User: The target is an RRM domain-containing protein from Protostomia.

Target sequence: MILFLLGQSLGYGFVNYVRQEDALKAVSTLNGLRLQNKTIKVSFARPSSESIKGANLYVSGLPKSMSQPELENLFRPYGQIITSRILSDNITG

Starting nanobody, numbered sequentially: EVQLVESGGGLVQAGGSLGLSCSASGLDFEDNPFGWYRQAPGKQREFVARIMMDDDTDYADTVKGRFTISRDNAKNTVYLQMNSLKPEDTAVYYCSSMNMDGDEYWGQGTLVTVSS

This is the structural model for those sequences.
Amino acid sequence: MILFLLGQSLGYGFVNYVRQEDALKAVSTLNGLRLQNKTIKVSFARPSSESIKGANLYVSGLPKSMSQPELENLFRPYGQIITSRILSDNITG
Amino acid sequence: EVQLVESGGGLVQAGGSLGLSCSASGLDFEDNPFGWYRQAPGKQREFVARIMMDDDTDYADTVKGRFTISRDNAKNTVYLQMNSLKPEDTAVYYCSSMNMDGDEYWGQGTLVTVSS
Repeated sequence: MILFLLGQSLGYGFVNYVRQEDALKAVSTLNGLRLQNKTIKVSFARPSSESIKGANLYVSGLPKSMSQPELENLFRPYGQIITSRILSDNITG
Repeated sequence: EVQLVESGGGLVQAGGSLGLSCSASGLDFEDNPFGWYRQAPGKQREFVARIMMDDDTDYADTVKGRFTISRDNAKNTVYLQMNSLKPEDTAVYYCSSMNMDGDEYWGQGTLVTVSS
């Protein structure tokens, strides 16, 4: 079995919650967490009046082996997630 | 409508410097990451540099110490300062961004030619 990931994780991601208070809890709990010798940074993405209506979080310092489902599992305890995404280097030409 | 427009490409001697610009419109500039990628003739497009919403940066190993990505939120412009250029840096350079839904945006590219 060849395990290829289309696009390698860049160690960055986004998590968007339904409720802002849940995102605040996630930030306060997970920002600064040590994971596999890396320190996770979690902060609110800069609010936009059009593209972000609630609680969108920017996440960095993720292990490059972390998948989107693992990212979602890490953030799931704090509230209902609308979307989550790992930023990947998907080079197309 | 999102538009990314690169400029600043040209011919430069090895060892020289060149600054690229990427003007962005149609997106919330401060809320999106930006990157530079390049594609040399006959090769796959490769990552060069990236700047995140909190101004954290990352670089390909091949350019670390020589290239610097930055941005000016007031001008909605991303920059790539390229120093100590080598012939292997010859490529079309593309500005790129991504929104939270995973939509990718690309410029049309600007050609950089480094002659020996």

All structures and binding effects discussed here come from computational prediction, not laboratory measurement.

How does a variant with the binder mutations E30→R, D31→N and M52→L fare?

Advisor: It is a poorer predicted binder, with no reliable pose. Originally, binder D31 hydrogen-bonds to the backbone of target R46, and M52 rests against target Y12. Removing two acids and adding an arginine near R46 may be electrostatically costly, but no mutation is isolated.

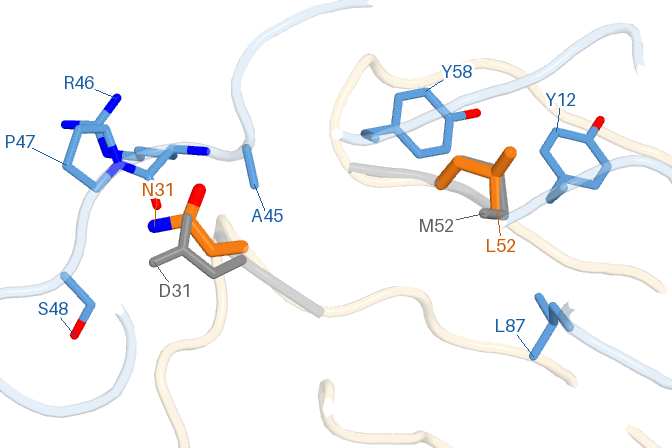
D31→N and M52→L overlaid on the earlier pose, with old side chains gray, new ones orange and target residues, including Y12 and R46, blue. These views use one predicted model apiece and draw its polar contacts as dashes; the text follows the consensus of the predictions, so the two can differ.

User: What about D54→M, D101→P and E104→G?

Advisor: The calculation disfavors them. The three acids only graze target K41, Y58, R85 and N90, and the variant cannot be placed confidently, so contacts explain little.

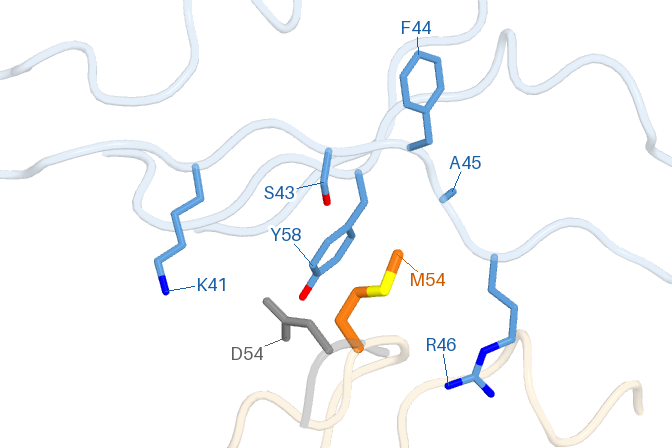
D54→M with target K41 and Y58.

User: And M53→V alone?

Advisor: A predicted loss, with an uncertain pose. Binder M53 lies against the rings of target F14 and Y58, which the shorter, branched valine may struggle to reach.

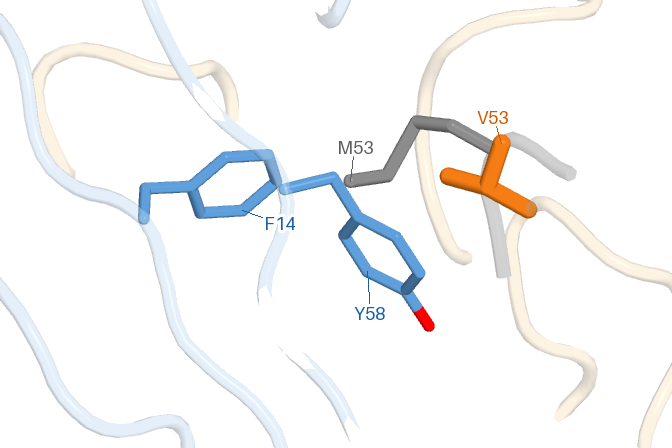
M53→V with target F14 and Y58.

User: What does E30→Q do?

Advisor: Predicted binding is essentially unchanged, so the starting design remains the incumbent. Binder E30 merely brushes target R46, and glutamine finds no lasting partner.

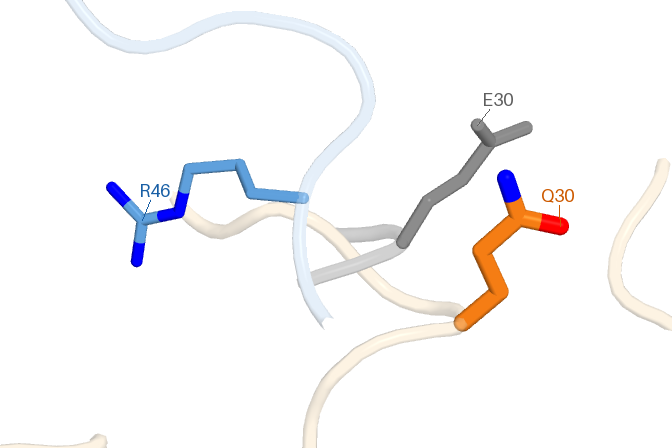
E30→Q with target R46.

User: How about E30→L, D31→R, M53→I and D54→N?

Advisor: This variant comes out behind in the prediction and has no dependable pose. Arginine replaces an acid beside target R46, while a branched residue replaces the methionine on target F14 and Y58. Repulsion or poor fit could contribute.

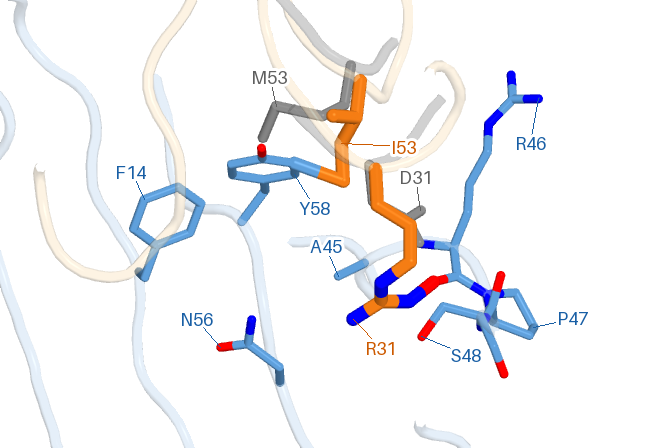
D31→R and M53→I with target F14, R46 and Y58.

User: What happens with P33→M, M100→E and G102→N?

Advisor: They bring a predicted gain, and this variant becomes the incumbent. Binder E100 keeps methionine's contact with target F14 while hydrogen-bonding to target N56 and, through the backbone, R85. Where glycine offered little, N102 meets target L87 and bonds to the S88 backbone, and M33 reaches target L10.

The pose shifts, taking binder M53 off target Y58 and bringing E104 near the like-charged target D89. The new bonds plausibly outweigh these costs, though no single mutation can be credited.

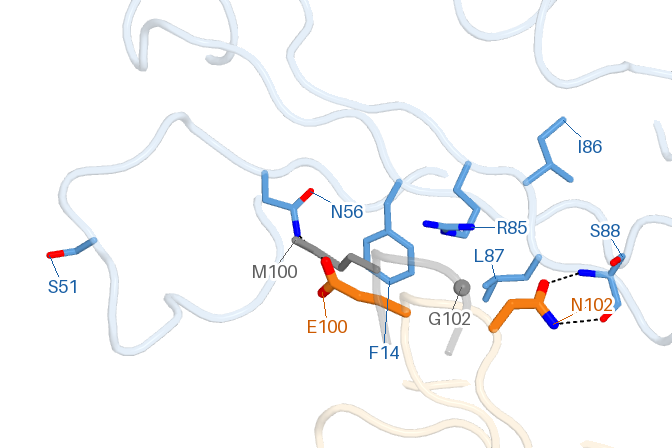
M100→E and G102→N with target F14, N56, R85, L87 and S88.

User: And D54→L on that incumbent?

Advisor: It is favored by the calculation and carried forward. In the shifted pose, binder D54 forms a salt bridge with target K41 and a hydrogen bond with target Y58. Leucine trades these for contact with target P47. Binder M53 regains target Y58, and M33 moves from target L10 to F14 and L87, so improved nonpolar packing may be the reason.

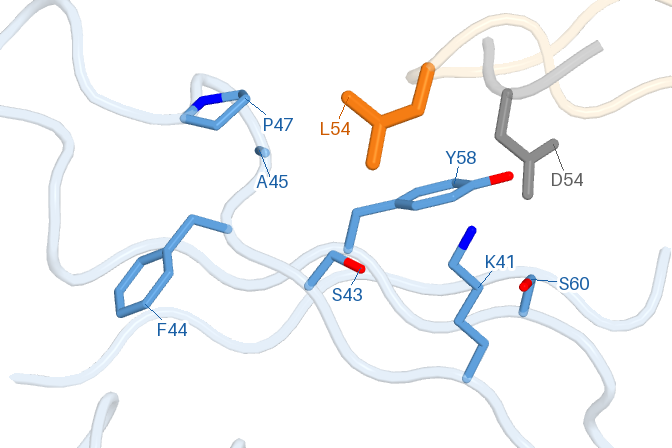
D54→L with target K41, P47 and Y58.

User: What of D31→E, L54→Y, T57→Y and M98→H?

Advisor: Together they are predicted to weaken binding. Binder E31 keeps the salt bridge to target R46, Y54 and H98 bond to the backbones of target F44 and S88, and Y57 has no steady partner. However, positions 33 and 98 both leave target L87, perhaps costing more than those bonds repay.

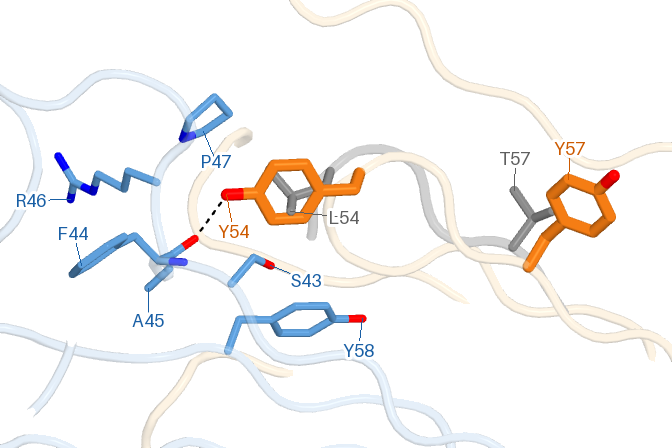
L54→Y and T57→Y with target S43, F44 and Y58.

User: How do D31→E, L54→A, D56→W and E100→D fare?

Advisor: They give a large predicted loss and no trustworthy pose. Tryptophan cannot reproduce binder D56's hydrogen bonds to target Y58 and S60, alanine offers target P47 less surface, and D100 may be too short to reach target N56. Any of these could matter.

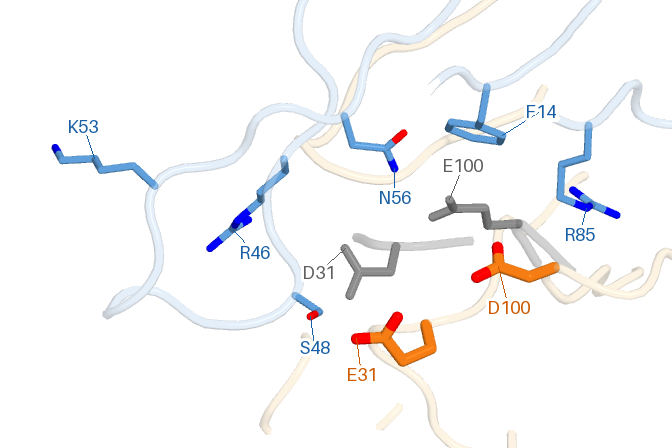
E100→D and D31→E with target F14, R46, N56 and R85.

User: And M53→W, N102→G and E104→S?

Advisor: That is a much poorer predicted binder. W53 covers target F14, Y58 and L87, but binder M33 loses its hold on F14 and L87. The hydrogen bonds from binder N102 to target S88 and from E104 to target N90 also disappear, probably loosening CDR3.

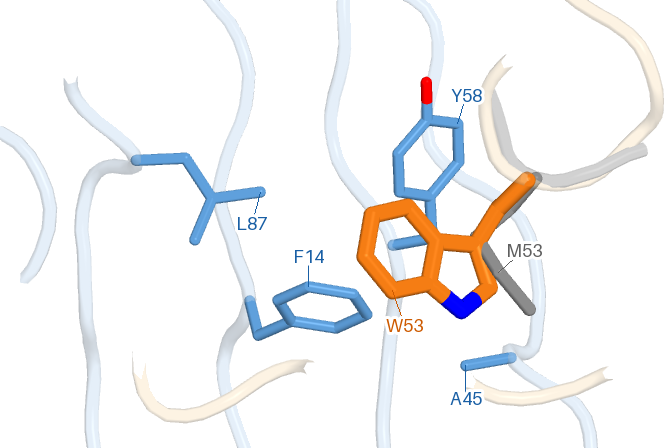
M53→W with target F14, Y58 and L87.

User: What does M53→N do by itself?

Advisor: The calculation strongly disfavors it. Asparagine bonds to the backbone of target A45 and still touches target Y58, but binder positions 53 and 33 both lose target F14, and L54 leaves target P47. Here, the polar bond apparently cannot replace that packing.

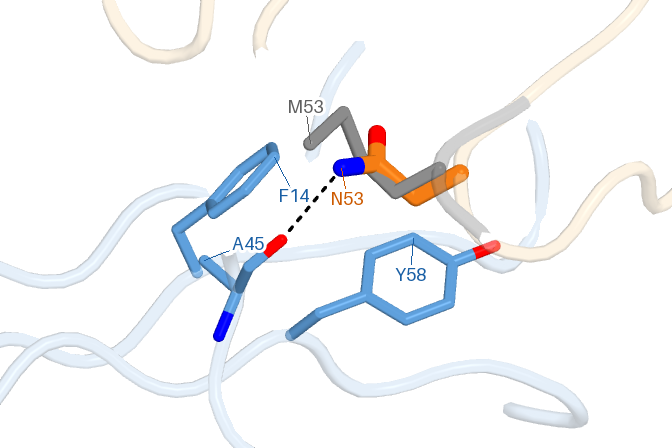
M53→N with target F14, A45 and Y58.

User: What about D31→E, L54→R, N99→K and D101→G?

Advisor: The variant falls far behind in the prediction. R54 exchanges leucine's contact with target P47 for hydrogen bonds to target S43 and F44, while binder N102 loses a bond to target S88. E31 preserves its salt bridge, and positions 99 and 101 remain peripheral. The contacts do not account for so large a drop.

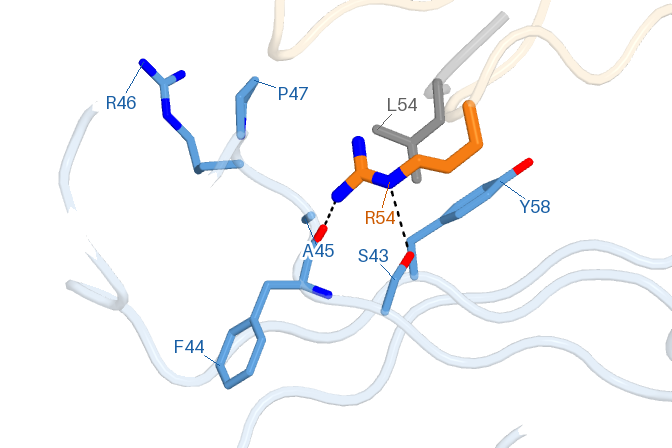
L54→R with target S43, F44, P47 and Y58.

User: And E30→I, M53→N, D101→Y and E104→G?

Advisor: This combination comes out ahead in the prediction and becomes the incumbent. Binder I30 and Y101 lie against target R46 and R85, respectively. G104 gives up hydrogen bonds to target N90 but removes an acid near target D89. Binder L54 moves onto target R46 and Y58, while D31 loses its salt bridge.

This time N53 keeps target F14 and Y58, adds A45 and bonds to the R46 backbone. Given its result alone, asparagine's fit seems to depend on the accompanying mutations.

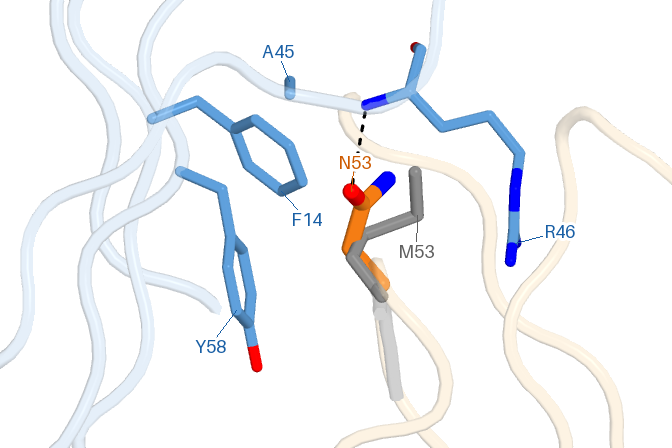
M53→N with target F14, A45, R46 and Y58.

User: From there, what do I30→P, L54→Y, D58→N and Y101→S do?

Advisor: They are predicted to weaken binding greatly. Binder P30 and Y54 both gain hydrogen bonds to target R46, and N58 stays marginal. Yet as Y54 reaches target F14, binder M33 and N53 lose it, and S101 hardly meets target R85. The tyrosine may be crowding out its neighbors.

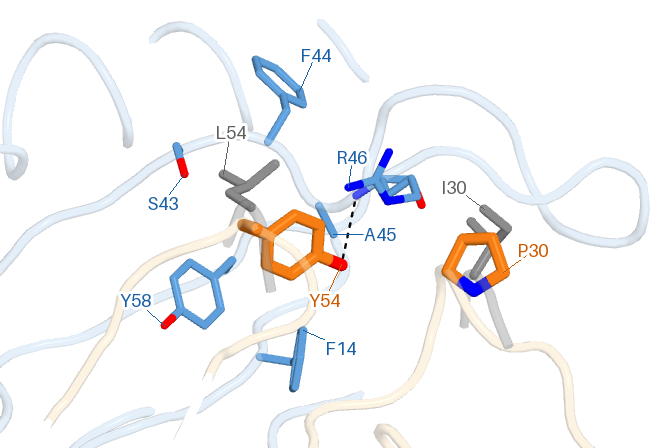
L54→Y and I30→P with target F14, A45, R46 and Y58.

User: How about I30→L, M52→D and Y101→F?

Advisor: The predicted loss is large. Binder L30 and F101 only skim target R46 and R85, while M33 and N53 come off target F14. D52 gains a hydrogen bond to target Y58, but holding a charge against that ring and target Y12 may be costly.

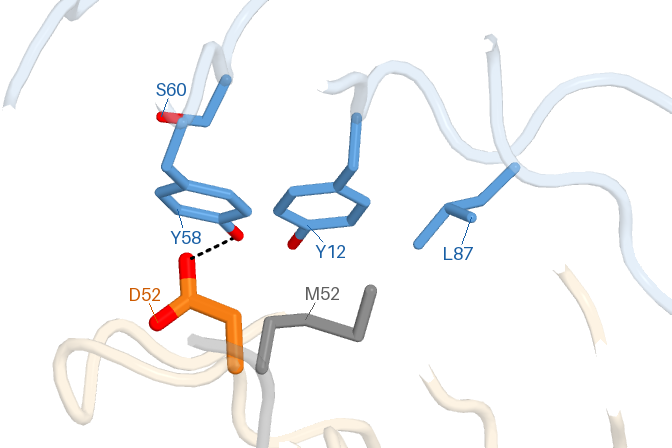
M52→D with target Y12 and Y58.

User: What happens with D28→F, D55→E and D103→N?

Advisor: They are heavily disfavored by the calculation. Binder D28's hydrogen bond to target S49 goes, as does D55's salt bridge to target R46, even though glutamate keeps the charge. Position 103 stays out of contact. New salt bridges elsewhere apparently fail to compensate, and binder I30 and N53 lose target R46 and F14, respectively.

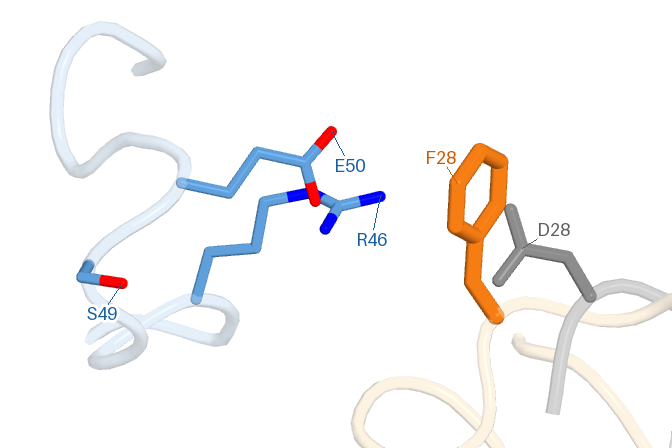
D28→F with target R46, S49 and E50.

User: And D103→R?

Advisor: It comes out about level in the prediction, so the incumbent stays. Neither side chain steadily engages the target, which probably explains why the charge reversal is tolerated.

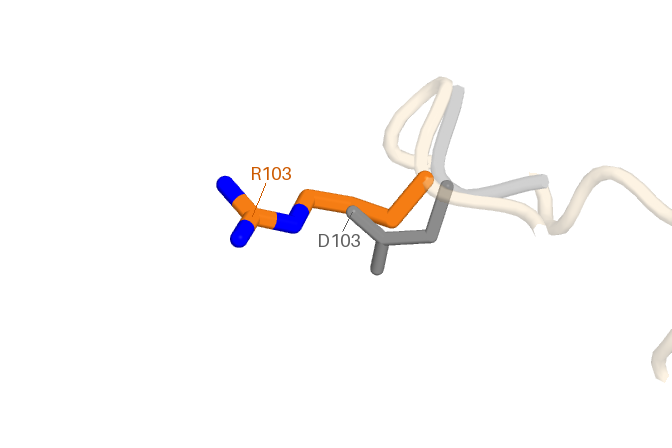
D103→R, with no target residue near enough to draw.

User: What does M52→I do?

Advisor: It makes a far poorer predicted binder, without a credible pose. Binder M52 fits against target Y12 and Y58. Isoleucine is also hydrophobic, so methionine's slender, flexible shape is probably what matters.

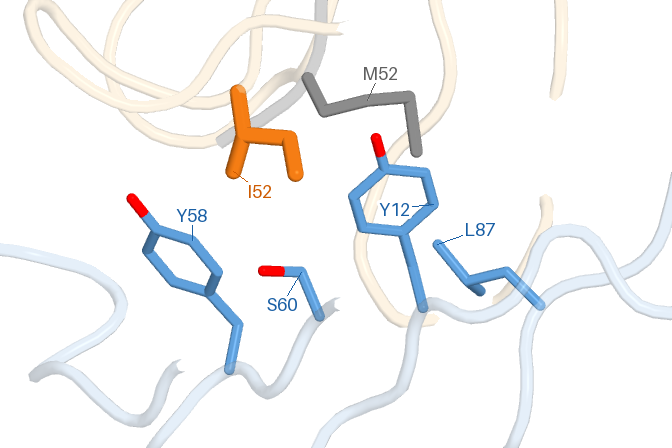
M52→I with target Y12 and Y58.

User: Which design is best overall?

Advisor: The incumbent carrying E30→I, P33→M, M53→N, D54→L, M100→E, D101→Y, G102→N and E104→G. It is a far better predicted binder than the start, with a confidently modelled interface.

Its sequence: EVQLVESGGGLVQAGGSLGLSCSASGLDFIDNMFGWYRQAPGKQREFVARIMNLDDTDYADTVKGRFTISRDNAKNTVYLQMNSLKPEDTAVYYCSSMNEYNDGYWGQGTLVTVSS

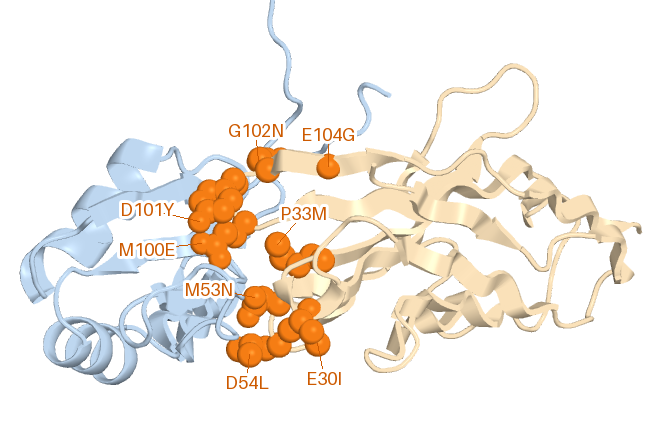
The final complex, with the target pale blue, the binder pale orange and mutated side chains as orange spheres.

User: What does this target want from a binder?

Advisor: The predictions favor flexible nonpolar side chains over target Y12, F14, Y58 and L87, supplied by binder M33, M52, L54 and M98. Around them, they favor well-placed polar groups: E100 for target N56, N102 for target S88, D55 for target R46, and D56 for target Y58 and S60. Binder I30 and Y101 lean on target R46 and R85, while framework Y37, R45 and W106 cover target I91.

They argue against uncovering target F14, a feature of several large predicted losses. Binder position 53 suits methionine, or asparagine in a setting that preserves this contact. Avoid beta-branched residues at 52 and 53. Tyrosine or arginine at 54 and altered acid lengths at 55 and 100 also look unfavorable, though that evidence comes only from combined mutations.